Biochemist: The target is a putative DNA-binding transcriptional regulator from Actinomyces, and the binder is a 64-residue minibinder.
Target sequence: MRTVPPLGLTAASRILNAAMLRFAKEGFGAGLRAIAADAGVTAGLITHHFGSKEGLRQACDAEVLRLTVEVKTNSSALGGPVDLLSQMARTEQYVPATAYAMRALSDGGPLAKQLLDSFVADAVEYMAQAVDDGYISATTDEEARSRYLMYSGFGALLLFARYEASDPTDIEAVTHEFMERYGPVTAELYTQPLFTDTQAFAAYLQAASNSAPRKEDS
Starting binder sequence: SEKKKKIVKFLKRLLEDIFILFVLYVLGESDGDIEDNFKKAQKAVKELKKDLKKLEKAILPDDD

Backbone model:
């Protein structure tokens, strides 16, 4: 088991790191005794500091969020989630939080939602830049557009993995097969009108745009 | 073609983000060893970047 001693931190911090690794490896059914042994403490000390296993899990969630902010704040070289993951996975002190975040994402709940929101927030920024650069059309609600793009892409990939992929556990094959099968039609959908009447929704879209706060005094 | 290059750069970023979210989700469900899962994630990212480079070549063959 790999742990990194926290800088100037207490037994509570050592317990937290051990918990993140155990929950990552075994899921949230991992026992407090095993966590205590990994941290070199008694299970009673865990209960003293965190109240319960659920309190410990909530503390793990909070630590991931804190470290994500710390990494983003301390690095101007990071591009997006791929680069952030690579940096955190290669840095021993972040390994417990990174592994825990991956398990938490798949299990759902508040941390999973916040991680998903982080992916969406990144997309909002580069979508907005693309609009400013003039190669993506402006929208009245960039958060909704960006979130929908992330959700639809992620959802399509999950459905593909479950129902169409040759081996849903082979993530390299799944991603390759998805790109080969659906790459061209995706390009078509985003570059060619799906409906032959390009004005079919003009009134609907105008009404949605007119509800924006910067509406002209007509 | 400058606009087309920017579109391709944007598309690569969007697809990378979607695919890494999928990779993290699938590996997060795994009971596998943490180091093995990190290696699988890194390998999946490398393969995705190769596929995205093939896509870029198909979109921008000689329009430099």
Every structure and every change in binding discussed here comes from a structure prediction model, with nothing measured at the bench, so whether any of these designs really binds is unknown. The first trial makes two substitutions in the binder's second helix, E35D + A44L. How does the pair fare against the starting design?

Structural biologist: It is inferior by the score, so the starting design remains the incumbent. Binder Ala44 rests on target Ile171, and Leu44 keeps that contact while adding target Glu172. Position 35 has no steady target contact with either acid. The larger side chain therefore gains contact without a gain in the prediction. Elsewhere, binder Tyr25 loses target Leu105 and binder Asp51 no longer packs against target His176, which may contribute, but the pair can't be separated.

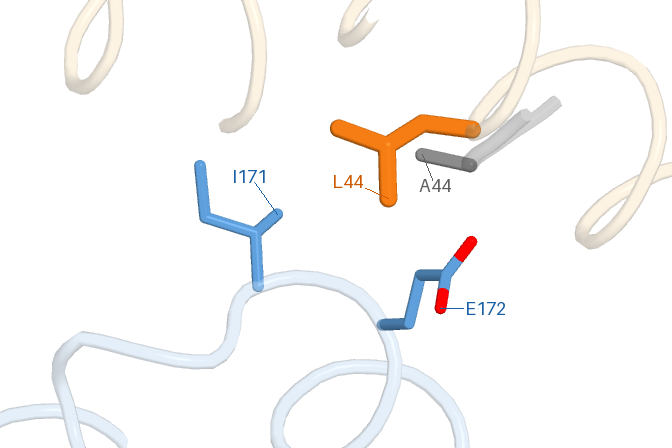
Close-up of A44L, with the old side chain in gray, the new one in orange, and target residues Ile171 and Glu172 in blue. The close-ups each come from a single predicted structure, whose polar contacts are dashed; the text follows the consensus of the predictions, so the two can differ.

Biochemist: Next, F10M + E29D, both in the binder's first helix. Phe10 becomes a flexible, nonpolar Met, and Glu29 becomes a shorter acid. What happens?

Structural biologist: The prediction hardly moves, and the incumbent stays. Phe10 touches target Tyr126, Met127, Tyr135 and Ile136, whereas Met10 keeps only Met127. Asp29 retains its backbone hydrogen bond to target Ser106 but loses the side-chain packing there. Met is still nonpolar, which may be why position 10 tolerates it, though the contacts alone would suggest a larger loss.

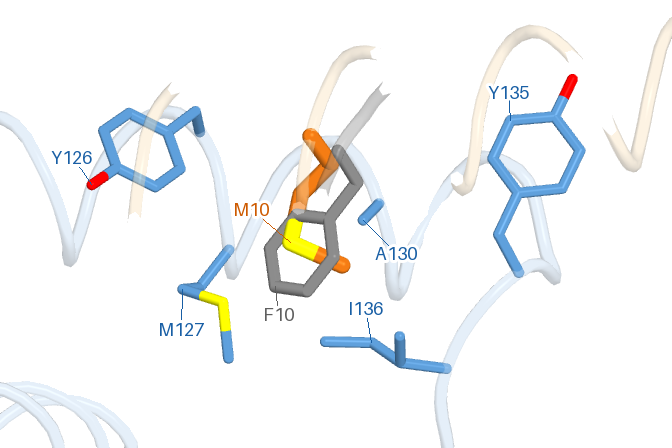
Close-up of F10M with target residues Tyr126, Met127, Ala130, Tyr135 and Ile136.

Biochemist: L14F is a single substitution in the first helix, replacing a branched aliphatic side chain with an aromatic ring. Does the incumbent hold?

Structural biologist: No. L14F is predicted to bind more tightly and becomes the new incumbent. Leu14 reaches only target Tyr126, while Phe14 also packs against target Leu149 and Met150. The likely reason is size: the larger nonpolar side chain covers more of a largely nonpolar patch. Binder Arg13 also gains a salt bridge with target Asp122, although binder Asp17 and Ile18 each give up a contact.

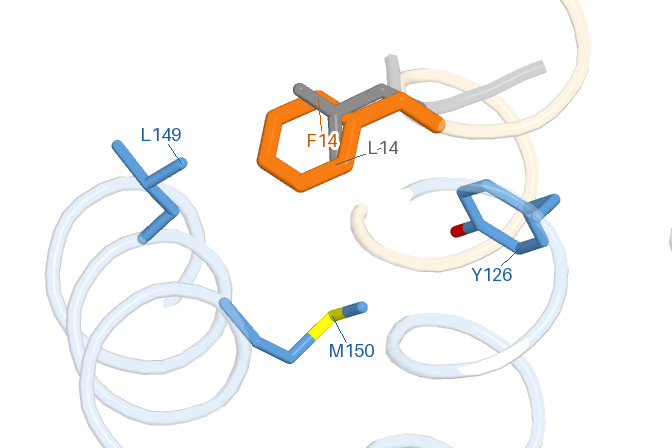
Close-up of L14F with target residues Tyr126, Leu149 and Met150.

Biochemist: With Phe14 now in the incumbent, the next trial is F14L + V26N. It restores Leu14 and puts a polar Asn at position 26, further along the same helix.

Structural biologist: The pair is computed to be unfavorable, so Phe14 and Val26 stay. Leu14 falls back to target Tyr126 alone, losing Leu149 and Met150. Val26 packs on target Ile171, but Asn26 makes only marginal contact with it and with target Pro168. The smaller side chain at 14 probably hurts, in line with the previous trial, and a polar group beside Ile171 may add to the loss. Their shares can't be divided.

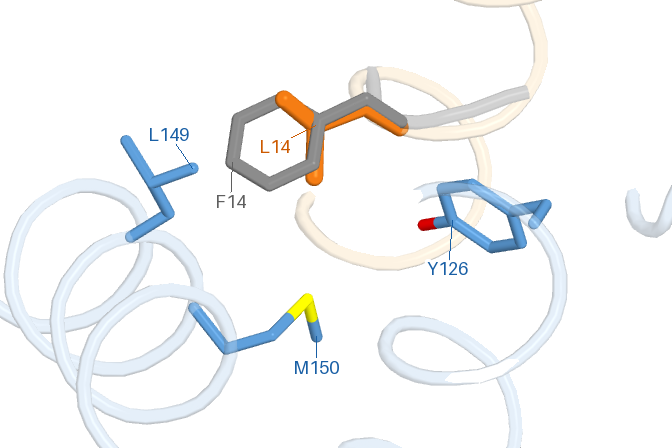
Close-up of F14L with target residues Tyr126, Leu149 and Met150.

Biochemist: Then K6G + F10Y, again in the first helix. One substitution removes a charged side chain, and the other adds a hydroxyl to an aromatic ring.

Structural biologist: This one is level with the incumbent, which is retained. Gly6 nearly loses the contact that Lys6 makes with target Tyr135. Tyr10 gives up target Met127 and Ile136 but keeps Tyr126, adds Gln129, Ala130 and Tyr135, and forms a hydrogen bond to target Asp133. Gains at position 10 may offset the loss at position 6, but nothing here tests either alone.

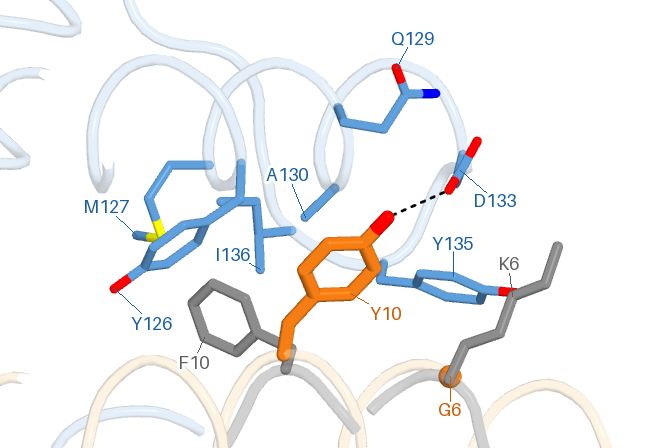
Close-up of F10Y and K6G with target residues Tyr126, Met127, Gln129, Ala130, Asp133, Tyr135 and Ile136.

Biochemist: What about Y25E, which swaps an aromatic side chain for an acid toward the end of the first helix?

Structural biologist: It is expected to reduce affinity, and the incumbent keeps Tyr25. That Tyr packs against target Leu105, Ser106, Phe154 and Leu158; Glu25 holds on to Phe154 only. A negative charge is probably a poor fit among these mostly nonpolar neighbors. New contacts from binder Ile18 and Val23 do not make up the difference.

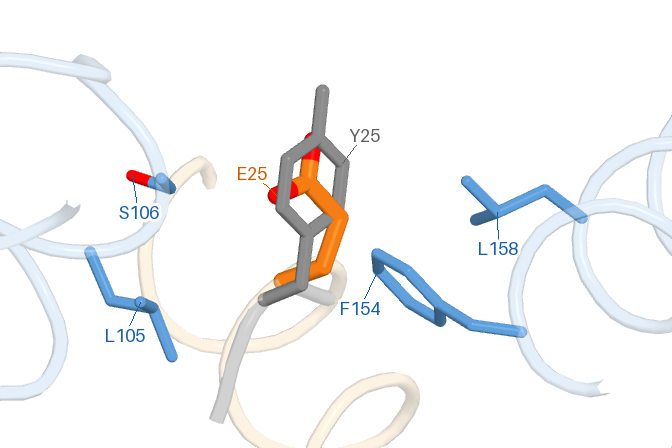
Close-up of Y25E with target residues Leu105, Ser106, Phe154 and Leu158.

Biochemist: Position 10 comes up again, now with an acid: F10E on its own.

Structural biologist: By the score it is inferior, so Phe10 remains in the incumbent. Phe10 packs on target Tyr126, Met127 and Ile136, while Glu10 touches Tyr126 and Tyr135. Met and Tyr at this position each came in a pair that held level, and both are uncharged. The charge of Glu is therefore the likely problem near Met127 and Ile136.

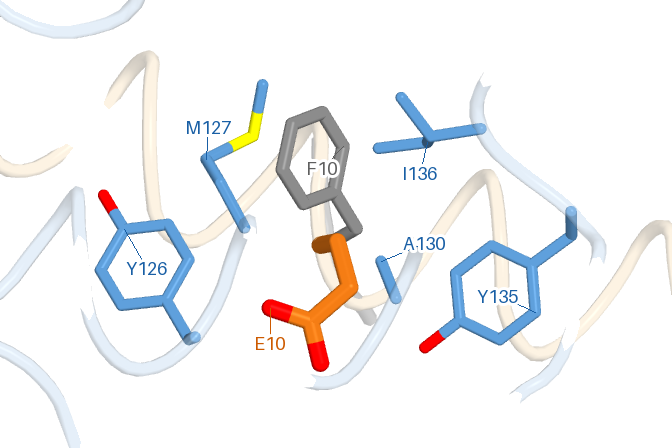
Close-up of F10E with target residues Tyr126, Met127, Ala130, Tyr135 and Ile136.

Biochemist: E29D + K43R keeps the charge at both sites, one near the end of the first helix and one in the second. Does it matter?

Structural biologist: Very little: the trial is predicted to bind about as well as the incumbent, which stays in place. Arg43 packs on target Glu172 as Lys43 does, and it also forms a salt bridge there. Asp29 exchanges packing on target Ser106 for a backbone hydrogen bond to it. Preserving both charges may explain the small effect.

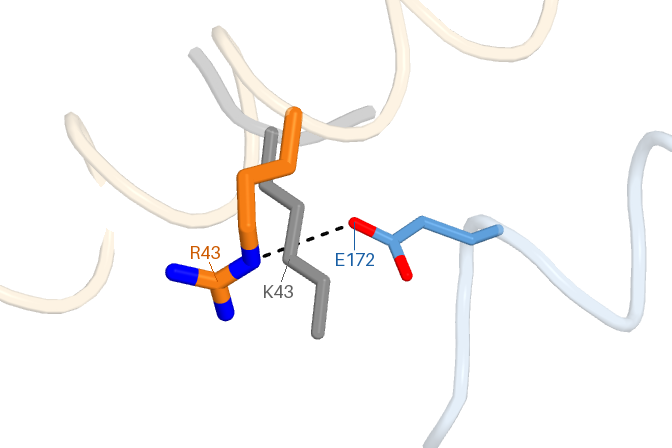
Close-up of K43R with target residue Glu172.

Biochemist: L24R places a long, positively charged side chain in the middle of the first helix. How does it compare?

Structural biologist: It is predicted to bind far more weakly, and the incumbent keeps Leu24. Leu24 packs against target Met102 and Leu105. The model cannot place Arg24 with confidence, so no replacement contacts can be read. A likely cause is the cost of putting a charge against a nonpolar surface.

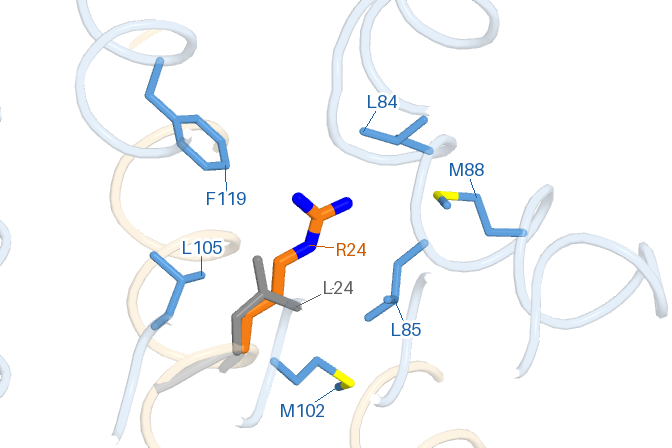
Close-up of L24R with target residues Leu84, Leu85, Met88, Met102, Leu105 and Phe119.

Biochemist: Now F22Q + F38L, which removes one aromatic ring from each helix.

Structural biologist: It comes out even with the incumbent, which is unchanged. That is surprising. Phe22 packs against target Phe154, Leu157, Leu158, Ala161, Ile171 and Val174, and Gln22 keeps just Leu157. Leu38 retains target Ala89, Val95, Thr98 and Met102, losing only Ala99. Leu is still nonpolar, which may make position 38 forgiving, but the contacts don't explain why so large a loss at position 22 costs so little.

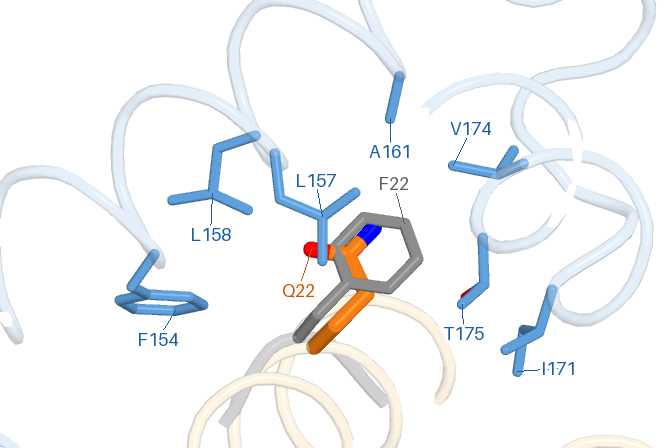
Close-up of F22Q with target residues Phe154, Leu157, Leu158, Ala161, Ile171, Val174 and Thr175.

Biochemist: L24M + V45S returns to position 24 with an uncharged side chain and places a small polar one in the second helix.

Structural biologist: The pair is expected to enhance affinity, and both substitutions enter the incumbent beside Phe14. Met24 keeps target Met102 and exchanges Leu105 for Ala101. Ser45 has only slight contact with target Val82, where Val45 packs. Met's nonpolar character plausibly suits position 24, but the two substitutions were not tested apart. Added contacts from binder Lys6 to target Asp133, and from binder Ile18 to target Met150 and Phe154, may also help.

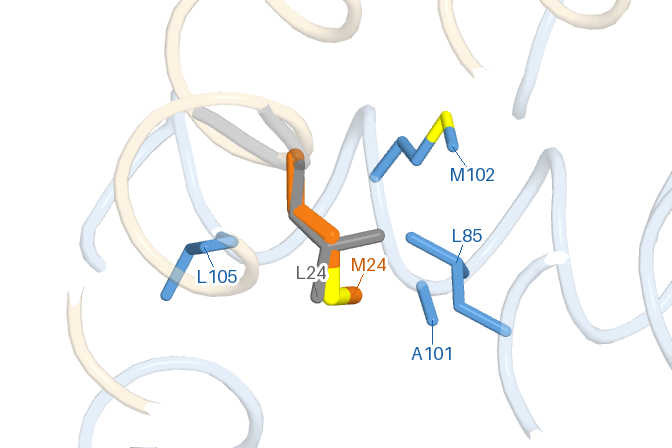
Close-up of L24M with target residues Leu85, Ala101, Met102 and Leu105.

Biochemist: I20V + D51E makes two conservative changes, trimming a nonpolar side chain in the first helix and lengthening an acid in the second.

Structural biologist: This trial is superior by the score, so Val20 and Glu51 are carried forward too. Val20 keeps all of Ile20's contacts: target Pro81, Val82, Leu85 and Phe119. Glu51 keeps the hydrogen bond to target His176 and packs on that residue instead of Met179. Binder Glu16 gains a hydrogen bond to the backbone of target Val82, and binder Glu29 a salt bridge with target Arg162. These polar gains may contribute, but neither substitution can be credited alone.

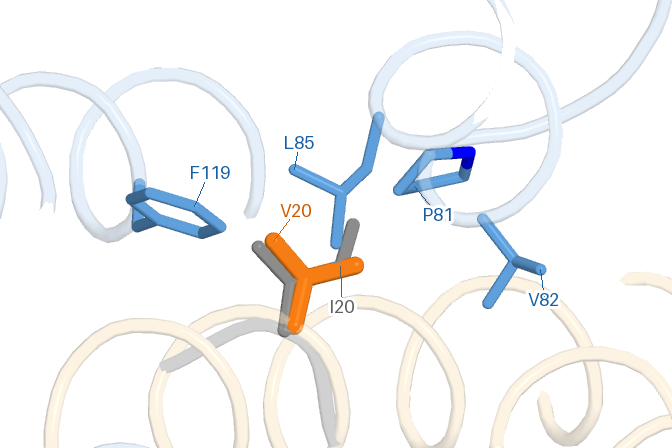
Close-up of I20V with target residues Pro81, Val82, Leu85 and Phe119.

Biochemist: E16M then replaces that first-helix acid with a nonpolar side chain of similar length.

Structural biologist: It is computed to be unfavorable, and Glu16 stays. Met16 still packs on target Val82 but loses Pro81 and the hydrogen bond to Val82's backbone. Met cannot replace that bond with its side chain, which is the likeliest reason. The salt bridge from binder Arg13 to target Asp122 disappears as well.

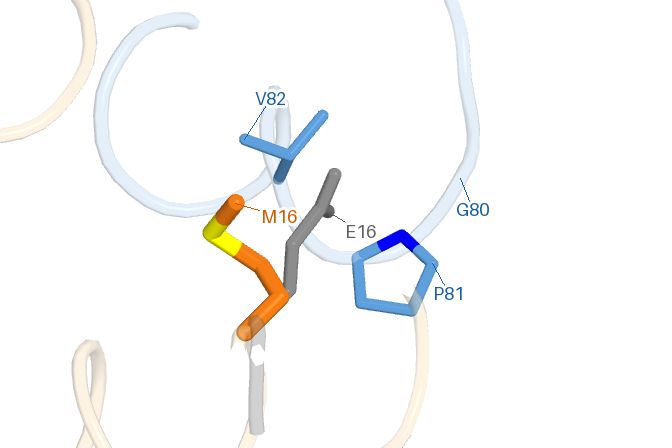
Close-up of E16M with target residues Gly80, Pro81 and Val82.

Biochemist: And I34P, which puts a Pro in the second helix?

Structural biologist: The score barely distinguishes it from the incumbent, which keeps Ile34. Both side chains pack on target Ala99, which fits the small effect. Binder Leu27 loses target Met102, and binder Glu29 loses its salt bridge with target Arg162, with no clear penalty.

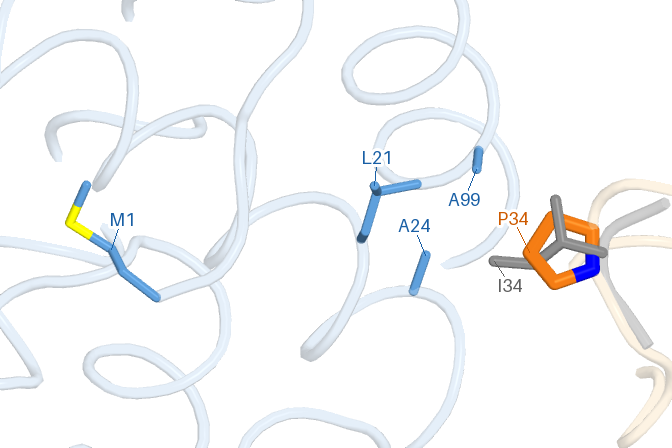
Close-up of I34P with target residues Met1, Leu21, Ala24 and Ala99.

Biochemist: E29Q tests that salt bridge directly by removing the charge at position 29.

Structural biologist: Affinity is predicted to be essentially unchanged, so Glu29 remains. Gln29 loses the salt bridge with target Arg162 and packs on target Ser106 instead. The new contact may compensate, or the salt bridge may count for little in the prediction.

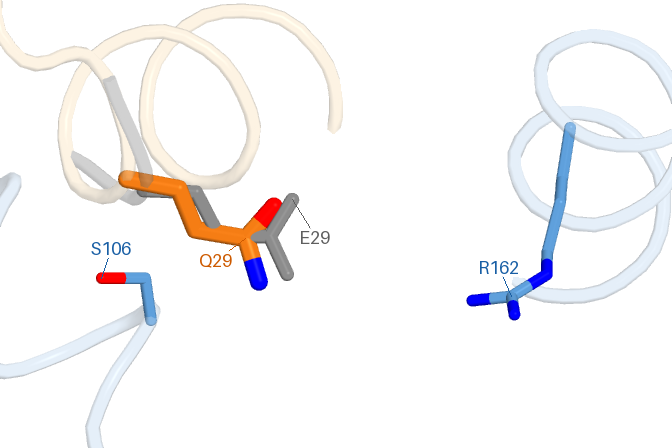
Close-up of E29Q with target residues Ser106 and Arg162.

Biochemist: G28Y + Q42N puts a bulky aromatic side chain near the end of the first helix and shortens an amide in the second.

Structural biologist: That is predicted to bind far more weakly, and the incumbent stands. Gly28 makes a backbone hydrogen bond to target Ser106. Tyr28 loses it, packing on Ser106 and target Arg103 instead. Asn42 has only faint contact with target Ser86 and Arg90, whereas Gln42 packs on Arg90. The bulk of Tyr at position 28 is a plausible cause, but the pair leaves that unproven.

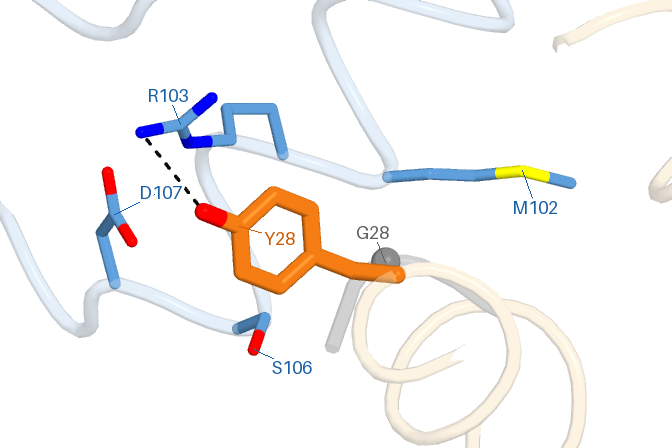
Close-up of G28Y with target residues Met102, Arg103, Ser106 and Asp107.

Biochemist: Which design is the overall best, and what does it carry?

Structural biologist: It is the incumbent from the I20V + D51E trial, with L14F + I20V + L24M + V45S + D51E relative to the start. It is predicted to bind far more tightly than the starting design.
Final binder sequence: SEKKKKIVKFLKRFLEDIFVLFVMYVLGESDGDIEDNFKKAQKASKELKKELKKLEKAILPDDD

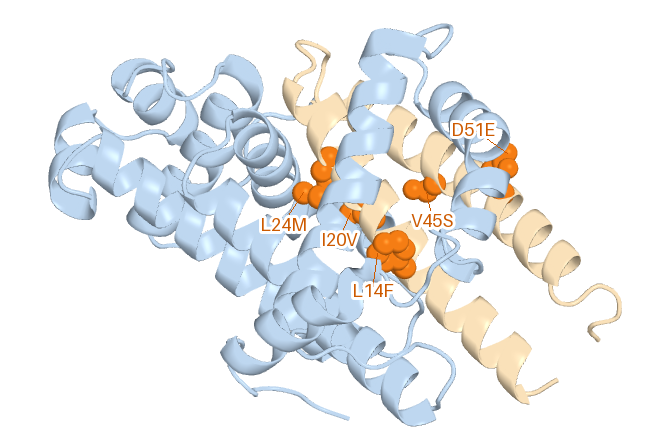
The whole final complex, with the target in pale blue, the binder in pale orange, and the side chains that differ from the start as orange spheres.

Biochemist: What, then, does this target want from a binder?

Structural biologist: The predictions favor a first helix that presents a mostly nonpolar face. Phe at position 14 has the clearest support, packing on target Tyr126, Leu149 and Met150. Tyr25 is worth keeping against Leu105, Ser106, Phe154 and Leu158. Position 10 accepts Phe, and apparently Met or Tyr, but not Glu. Position 24 wants a nonpolar side chain facing Met102: Met appears in a better pair, while Arg is strongly disfavored. Val20 also belongs to a better pair, so its own value is unsettled.

Biochemist: And where do polar residues belong?

Structural biologist: At defined spots. Glu16 is favored for its hydrogen bond to the backbone of target Val82, and an acid at position 51 can reach target His176. A positive charge at position 43 suits target Glu172, with Lys and Arg about equal. Position 29 tolerates Glu, Asp or Gln, so its salt bridge looks dispensable. The predictions advise against charges at positions 10, 24 and 25 and, more tentatively, against bulk at Gly28, Asn at position 26 or Leu at position 44. Position 22 stays open: Phe makes many contacts there, yet Gln held level in a pair. More contact alone does not guarantee a better prediction.